Researcher: The target is a MerR family transcriptional regulator from Pseudomonadota, possibly just one domain, and the binder is a nanobody. How does the starting design sit?

Target: MQIGQLIARSGASAKAIRLYESRGLLGPVPRRGTYRCYDMSHLERLLLIRQAQSVGFSLAELEPLLRGVDTPDWALLRQHLQAKRQAVRAELVRLRRLDARLGEVDEEIARCLADTARADDVLCNTSAPSVA

Starting nanobody: EVQLQESGGGLVQAGGSLRLSCAASGSISSNNVMGWYRQAPGKQREVVAVINPDGGTYYVDSVKGRFTISRDNAKNTVYLQMNSLKPEDTAVYYCNVIRVFPPFREEWGKGTLVTVSS

Backbone model:
Amino acid sequence: MQIGQLIARSGASAKAIRLYESRGLLGPVPRRGTYRCYDMSHLERLLLIRQAQSVGFSLAELEPLLRGVDTPDWALLRQHLQAKRQAVRAELVRLRRLDARLGEVDEEIARCLADTARADDVLCNTSAPSVA
Amino acid sequence: EVQLQESGGGLVQAGGSLRLSCAASGSISSNNVMGWYRQAPGKQREVVAVINPDGGTYYVDSVKGRFTISRDNAKNTVYLQMNSLKPEDTAVYYCNVIRVFPPFREEWGKGTLVTVSS
């Protein structure tokens, strides 16, 4: 297939495809005259690279897995993926704790405003807001 | 294996609309590229639209602004909303699924005929 079909099927730009090729990530690309000839193996590699980047892999991380080999090092890719999942899980815990803290601050302010309205006093409005 | 079932094809007047859908059977992750391809008589199969797992889309220039691809990952279903249909859109439309991570597998539907009369 020509580069136009590779672009269409992958959603990658011509610039991105040529970058991956120049880095050796697509494997060998035969030529017919001046035209590059891509096949399903190139499409599979291209899709792998794009999806790995979408979940946080850099090209530098992918190069040792893909460069100069017929078959990607799937075991090593799994190890890197598991490490990224652990990092994401830690971030989810952090964000959940932050959400709970924001909820507590919101409730404190709401209580203060309700009490101030009854007491006919604006202490909450004249005092500094709760610390974030 | 993954099996694909298309629906929504038929006969429509030029300027009309159709919505194609394609359900992928089996328990597959949302990490797949889904797409619609078409083949007019005597022509090679061509891409119409593709949707990536992250929601990124591609359209062939001839359908941009008229066709919309979307996906429902919970149902493993891809849709093609086809508006402002033209006679040159007449073709058999094929659903396609490519698994992004191994094992790499490309699955095709059996196709659904769309006929746009002038």

Modeller: Every structure and outcome here is computed, not measured. Numbering runs sequentially along each chain. The nanobody's Y37, V47, V50 and Y58 gather around target A8 and R9, with Y37 hydrogen-bonding to R9 and E106 forming a salt bridge to it. P53 of CDR2 touches target Q51. In CDR3, I98, V100, F101, P102 and F104 rest against target L47, Q51, L48, W74 and E44, respectively. We'll call the best design so far the template.

Researcher: What about swapping V to A at position 100 and F to I at 104?

Modeller: That candidate ranks far lower. Both CDR3 side chains shrink, and no reliable pose emerges. Less bulk against target Q51 and E44 may be responsible, but the swaps can't be separated.

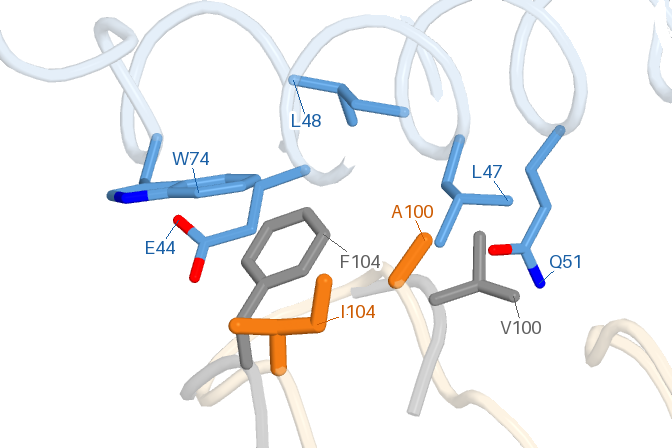
The swaps at 100 and 104 near target E44, L47, L48, Q51 and W74, with old side chains gray, new ones orange and target residues blue. Dashes in these pictures mark polar contacts in a single prediction; a bond that most other predictions lack is treated as absent in the text.

Researcher: And P to A at position 53 with I to P at 98?

Modeller: Far lower, with no dependable pose. The original residues touch target Q51 and L47. Removing one proline and adding another could reshape both loops.

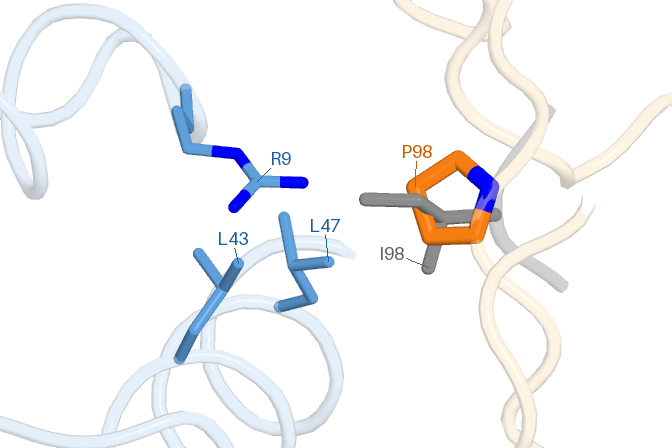
I to P at position 98, laid onto the template's pose, near target R9, L43 and L47.

Researcher: I to T at position 98, plus F to L at 104?

Modeller: It ranks lower, and its placement is uncertain. Threonine offers target L47 a smaller, more polar partner, and leucine lacks the ring that lies against target E44. Either might matter.

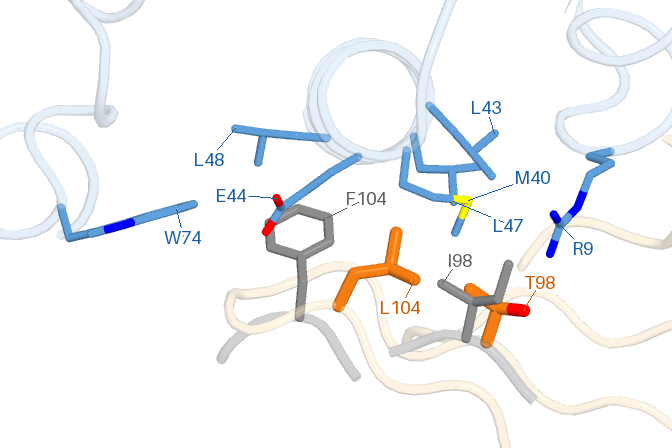
The swaps at 98 and 104 near target R9, E44, L47 and W74.

Researcher: How about N to D at position 32 and Y to N at 58?

Modeller: This ranks higher and becomes the template. Position 32, in CDR1, has no consistent contact either way. In CDR2, Y58 lies on target A8, whereas N58 meets the loop residue G11. The binder also gains a backbone hydrogen bond between its N31 and target Q51, and its V47 reaches R9. A smaller residue at 58 may let it settle differently, though D32 could contribute.

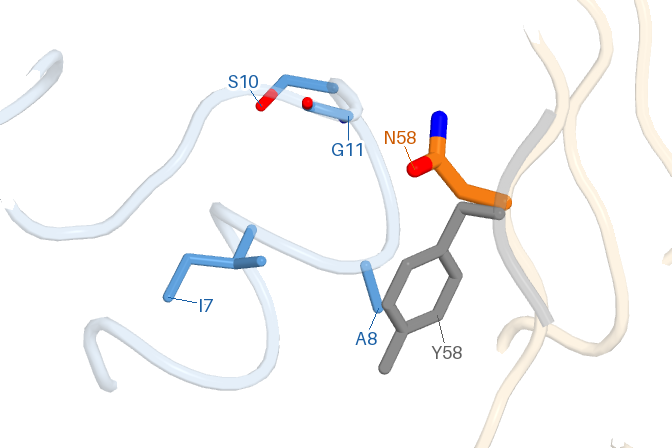
Y to N at position 58 near target A8, S10 and G11.

Researcher: N to D at position 31, with V to S at 100?

Modeller: The ranking falls far lower, without a trustworthy pose. In the template, N31 bonds to target Q51 and V100 nestles among L47, L48 and Q51. Added charge or lost nonpolar surface could each interfere.

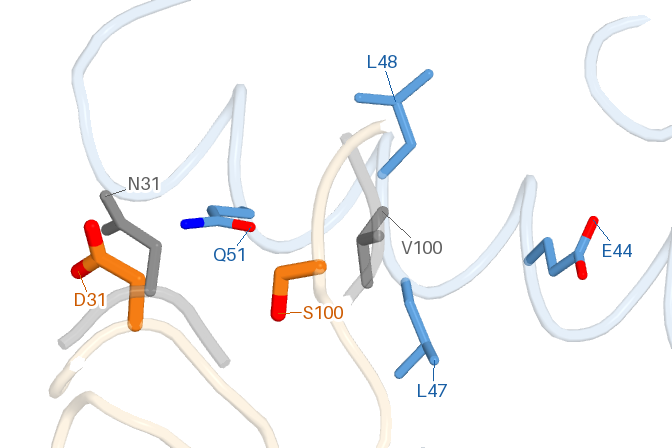
The swaps at 31 and 100 near target E44, L47, L48 and Q51.

Researcher: What does E to K at position 106 do?

Modeller: It ranks far lower, and no pose is convincing. This CDR3 glutamate pairs with target R9, so lysine probably turns attraction into repulsion.

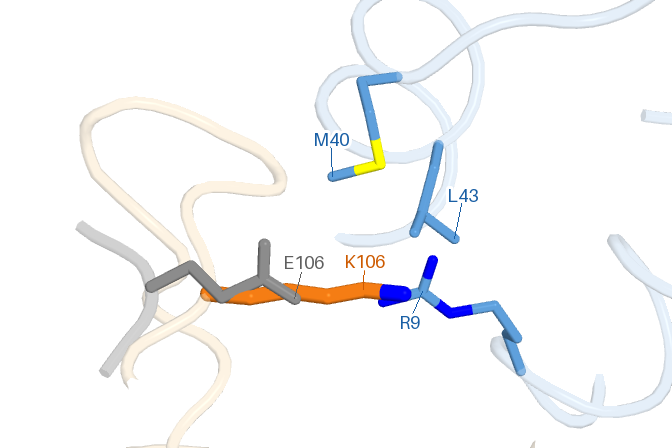
E to K at position 106, laid onto the template's pose, near target R9, M40 and L43.

Researcher: N to L at position 58?

Modeller: Lower. Leucine still touches target G11, but the framework's V47 and V50 lose contact with R9. A branched, nonpolar side chain may fit awkwardly beside that loop.

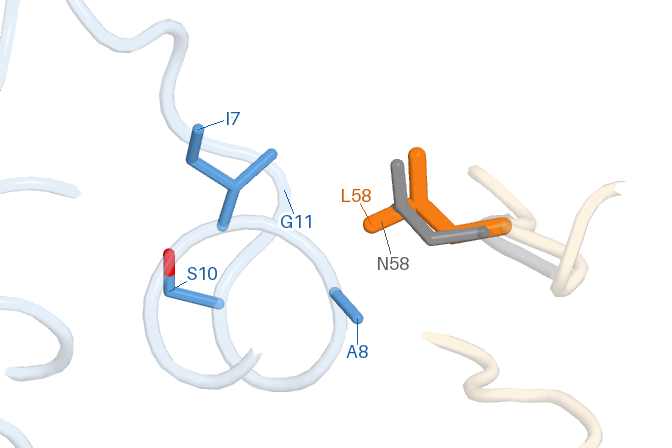
N to L at position 58 near target A8, S10 and G11.

Researcher: What about V to S at position 100 alone?

Modeller: Far lower, with no reliable pose, so this swap does harm without any change at 31. Small, polar serine presumably can't cover target L47 and L48 as valine does.

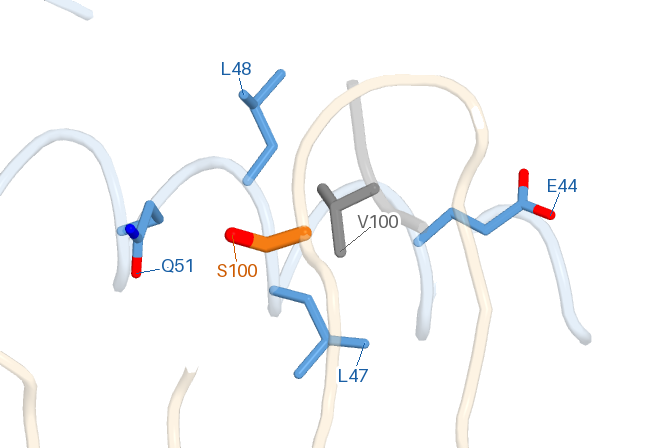
V to S at position 100 near target E44, L47, L48 and Q51.

Researcher: And N to D at position 58?

Modeller: The candidate comes out lower. Aspartate touches target G11 just as asparagine does, so the contacts don't explain it. With leucine also behind, I infer that this spot prefers a polar but uncharged group.

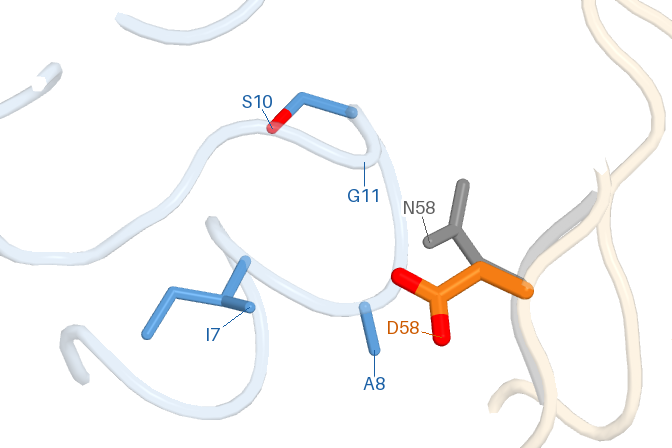
N to D at position 58 near target A8, S10 and G11.

Researcher: V to T at position 33 together with I to E at 98?

Modeller: They rank far lower and leave the pose unresolved. V33, in CDR1, only grazes target L47 and Q51, while I98 leans on L47. Both swaps bring polar groups toward that leucine, which probably suits it poorly.

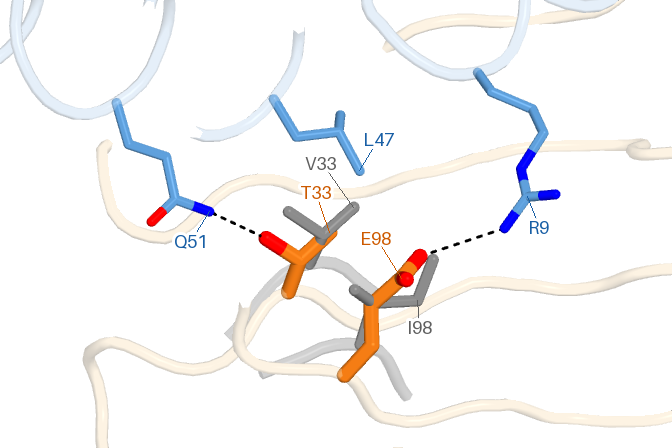
The swaps at 33 and 98 near target R9, L47 and Q51.

Researcher: Suppose it's V to I at position 33 and N to H at 52.

Modeller: That ranks higher, giving a new template. Isoleucine's extra carbon turns a glancing touch into packing against target L47. In CDR2, N52 merely brushes target S10, whereas H52 lies against R50. The binder's D54 now forms a salt bridge with R50 and touches target S54, and N58 hydrogen-bonds to the backbone of A8. Either swap, or both, could drive the gain.

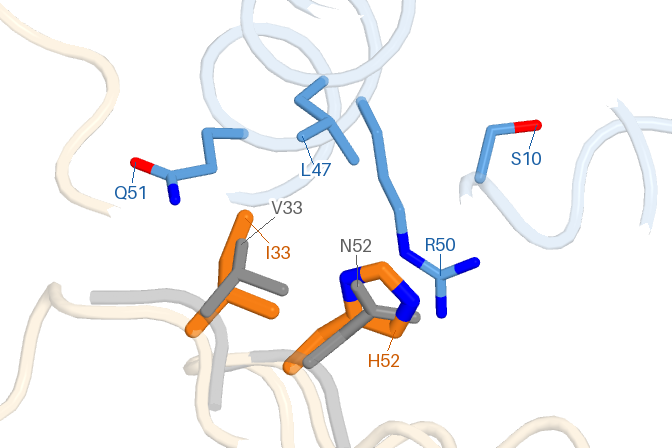
The swaps at 33 and 52 near target S10, L47, R50 and Q51.

Researcher: F to Y at position 101?

Modeller: Higher, and it takes over as the template. F101 touches target L48, Q51, W74 and L77, while Y101 keeps only W74. Binder H52 gains a hydrogen bond to R50, V100 trades Q51 for E44, and I98 and F104 leave L47 and E44. The added hydroxyl may nudge the loop into a better seat, but the contacts alone don't establish why.

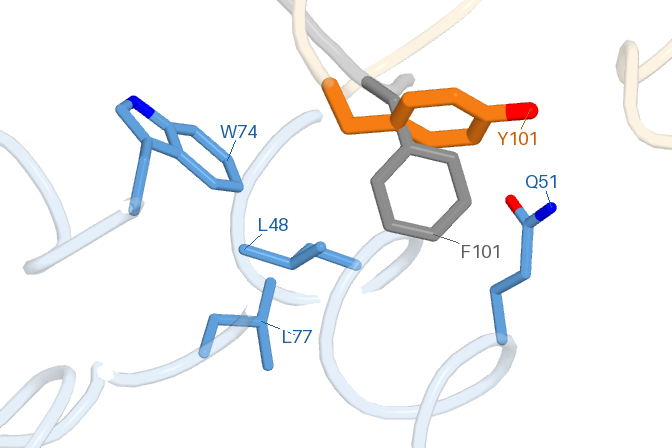
F to Y at position 101 near target L48, Q51, W74 and L77.

Researcher: Y to E at position 101 and F to V at 104?

Modeller: Far lower. Both original rings rest on target W74; E101 finds no lasting partner, and V104 meets E44 instead. The pose shifts, drawing binder V50 and H52 toward target A8 and breaking the hydrogen bonds to Q51 and R50. Aromatic packing on the tryptophan may help hold the orientation.

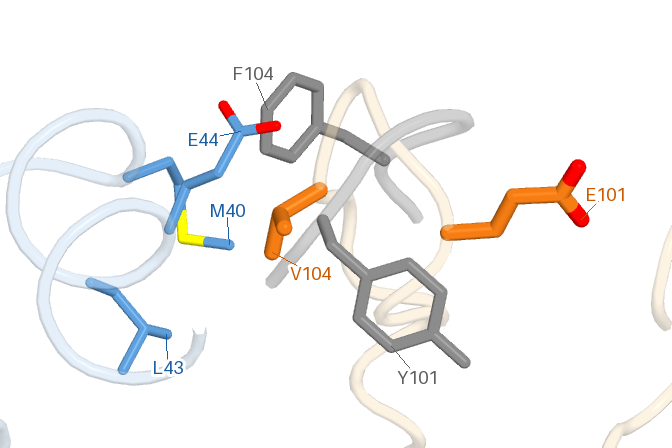
The swaps at 101 and 104, with the old binder laid onto the new pose, near target M40, L43 and E44.

Researcher: N to T at position 58 with V to M at 100?

Modeller: This pair ranks lower. T58 keeps the hydrogen bond to target A8 and the G11 contact, adding packing on A8. M100 holds L47 and L48 but leaves E44. Binder I98 and F104 regain L47 and E44, and E106 bridges to R9, yet H52 loses its hydrogen bond to R50. That loss might outweigh the gains, though neither swap is isolated.

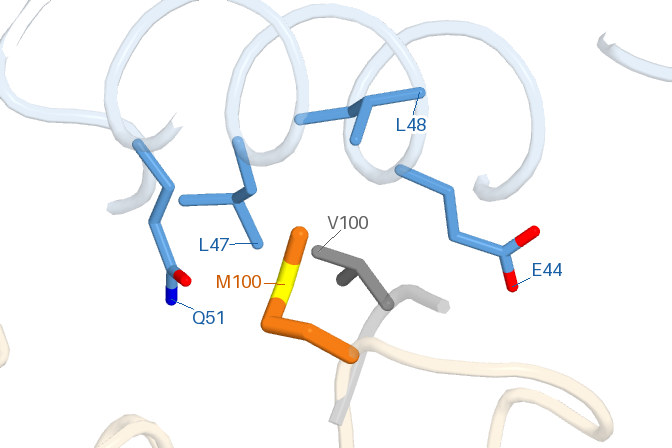
V to M at position 100 near target E44, L47, L48 and Q51.

Researcher: Y to S at position 101 and P to Y at 102?

Modeller: The result is far lower. S101 loses target W74, although Y102 touches it as proline does. The binder shifts, with H52 moving from target R50 to S10 and N31 losing its bond to Q51. A ring at 102 apparently can't make up for losing both the ring at 101 and proline's rigidity.

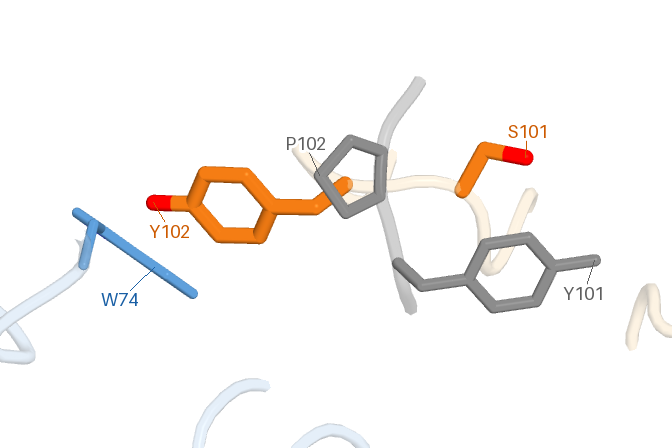
The swaps at 101 and 102, with the old binder laid onto the new pose, near target W74.

Researcher: Which design is best overall?

Modeller: The template carrying D32, I33, H52, N58 and Y101. It ranks far higher than the start, with a confidently predicted interface, though real binding is unknown.

Final nanobody: EVQLQESGGGLVQAGGSLRLSCAASGSISSNDIMGWYRQAPGKQREVVAVIHPDGGTNYVDSVKGRFTISRDNAKNTVYLQMNSLKPEDTAVYYCNVIRVYPPFREEWGKGTLVTVSS

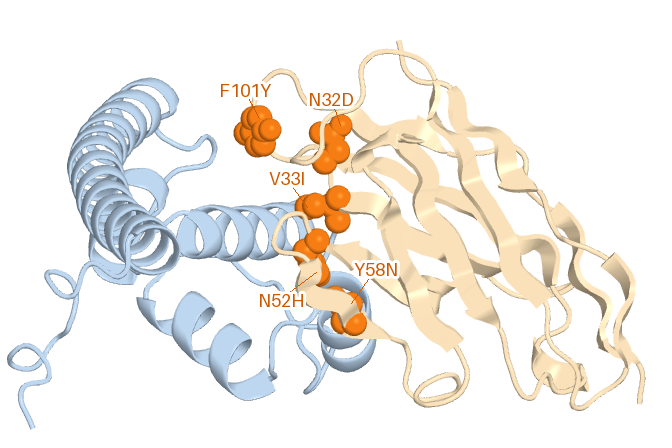
The whole final complex, with the target pale blue, the binder pale orange and side chains that differ from the start as orange spheres.

Researcher: So what does this target want from a binder?

Modeller: The predictions favor compact nonpolar side chains, I33 and V100, against target L47 and L48, and the rings of Y101, P102 and F104 against W74. Target R50 takes hydrogen bonding from H52 and negative charge from D54. Framework Y37 and V47 hold target R9, neutral N58 meets A8 and G11, and N31 and P53 engage Q51.

Single swaps favor tyrosine over phenylalanine at 101 and argue against serine at 100, leucine or aspartate at 58, and lysine at 106, even though the final pose lacks the E106 salt bridge. Less certainly, since the evidence comes from paired swaps, the predictions also disfavor polar residues or proline at 98 and removing the aromatic rings at 101 and 104.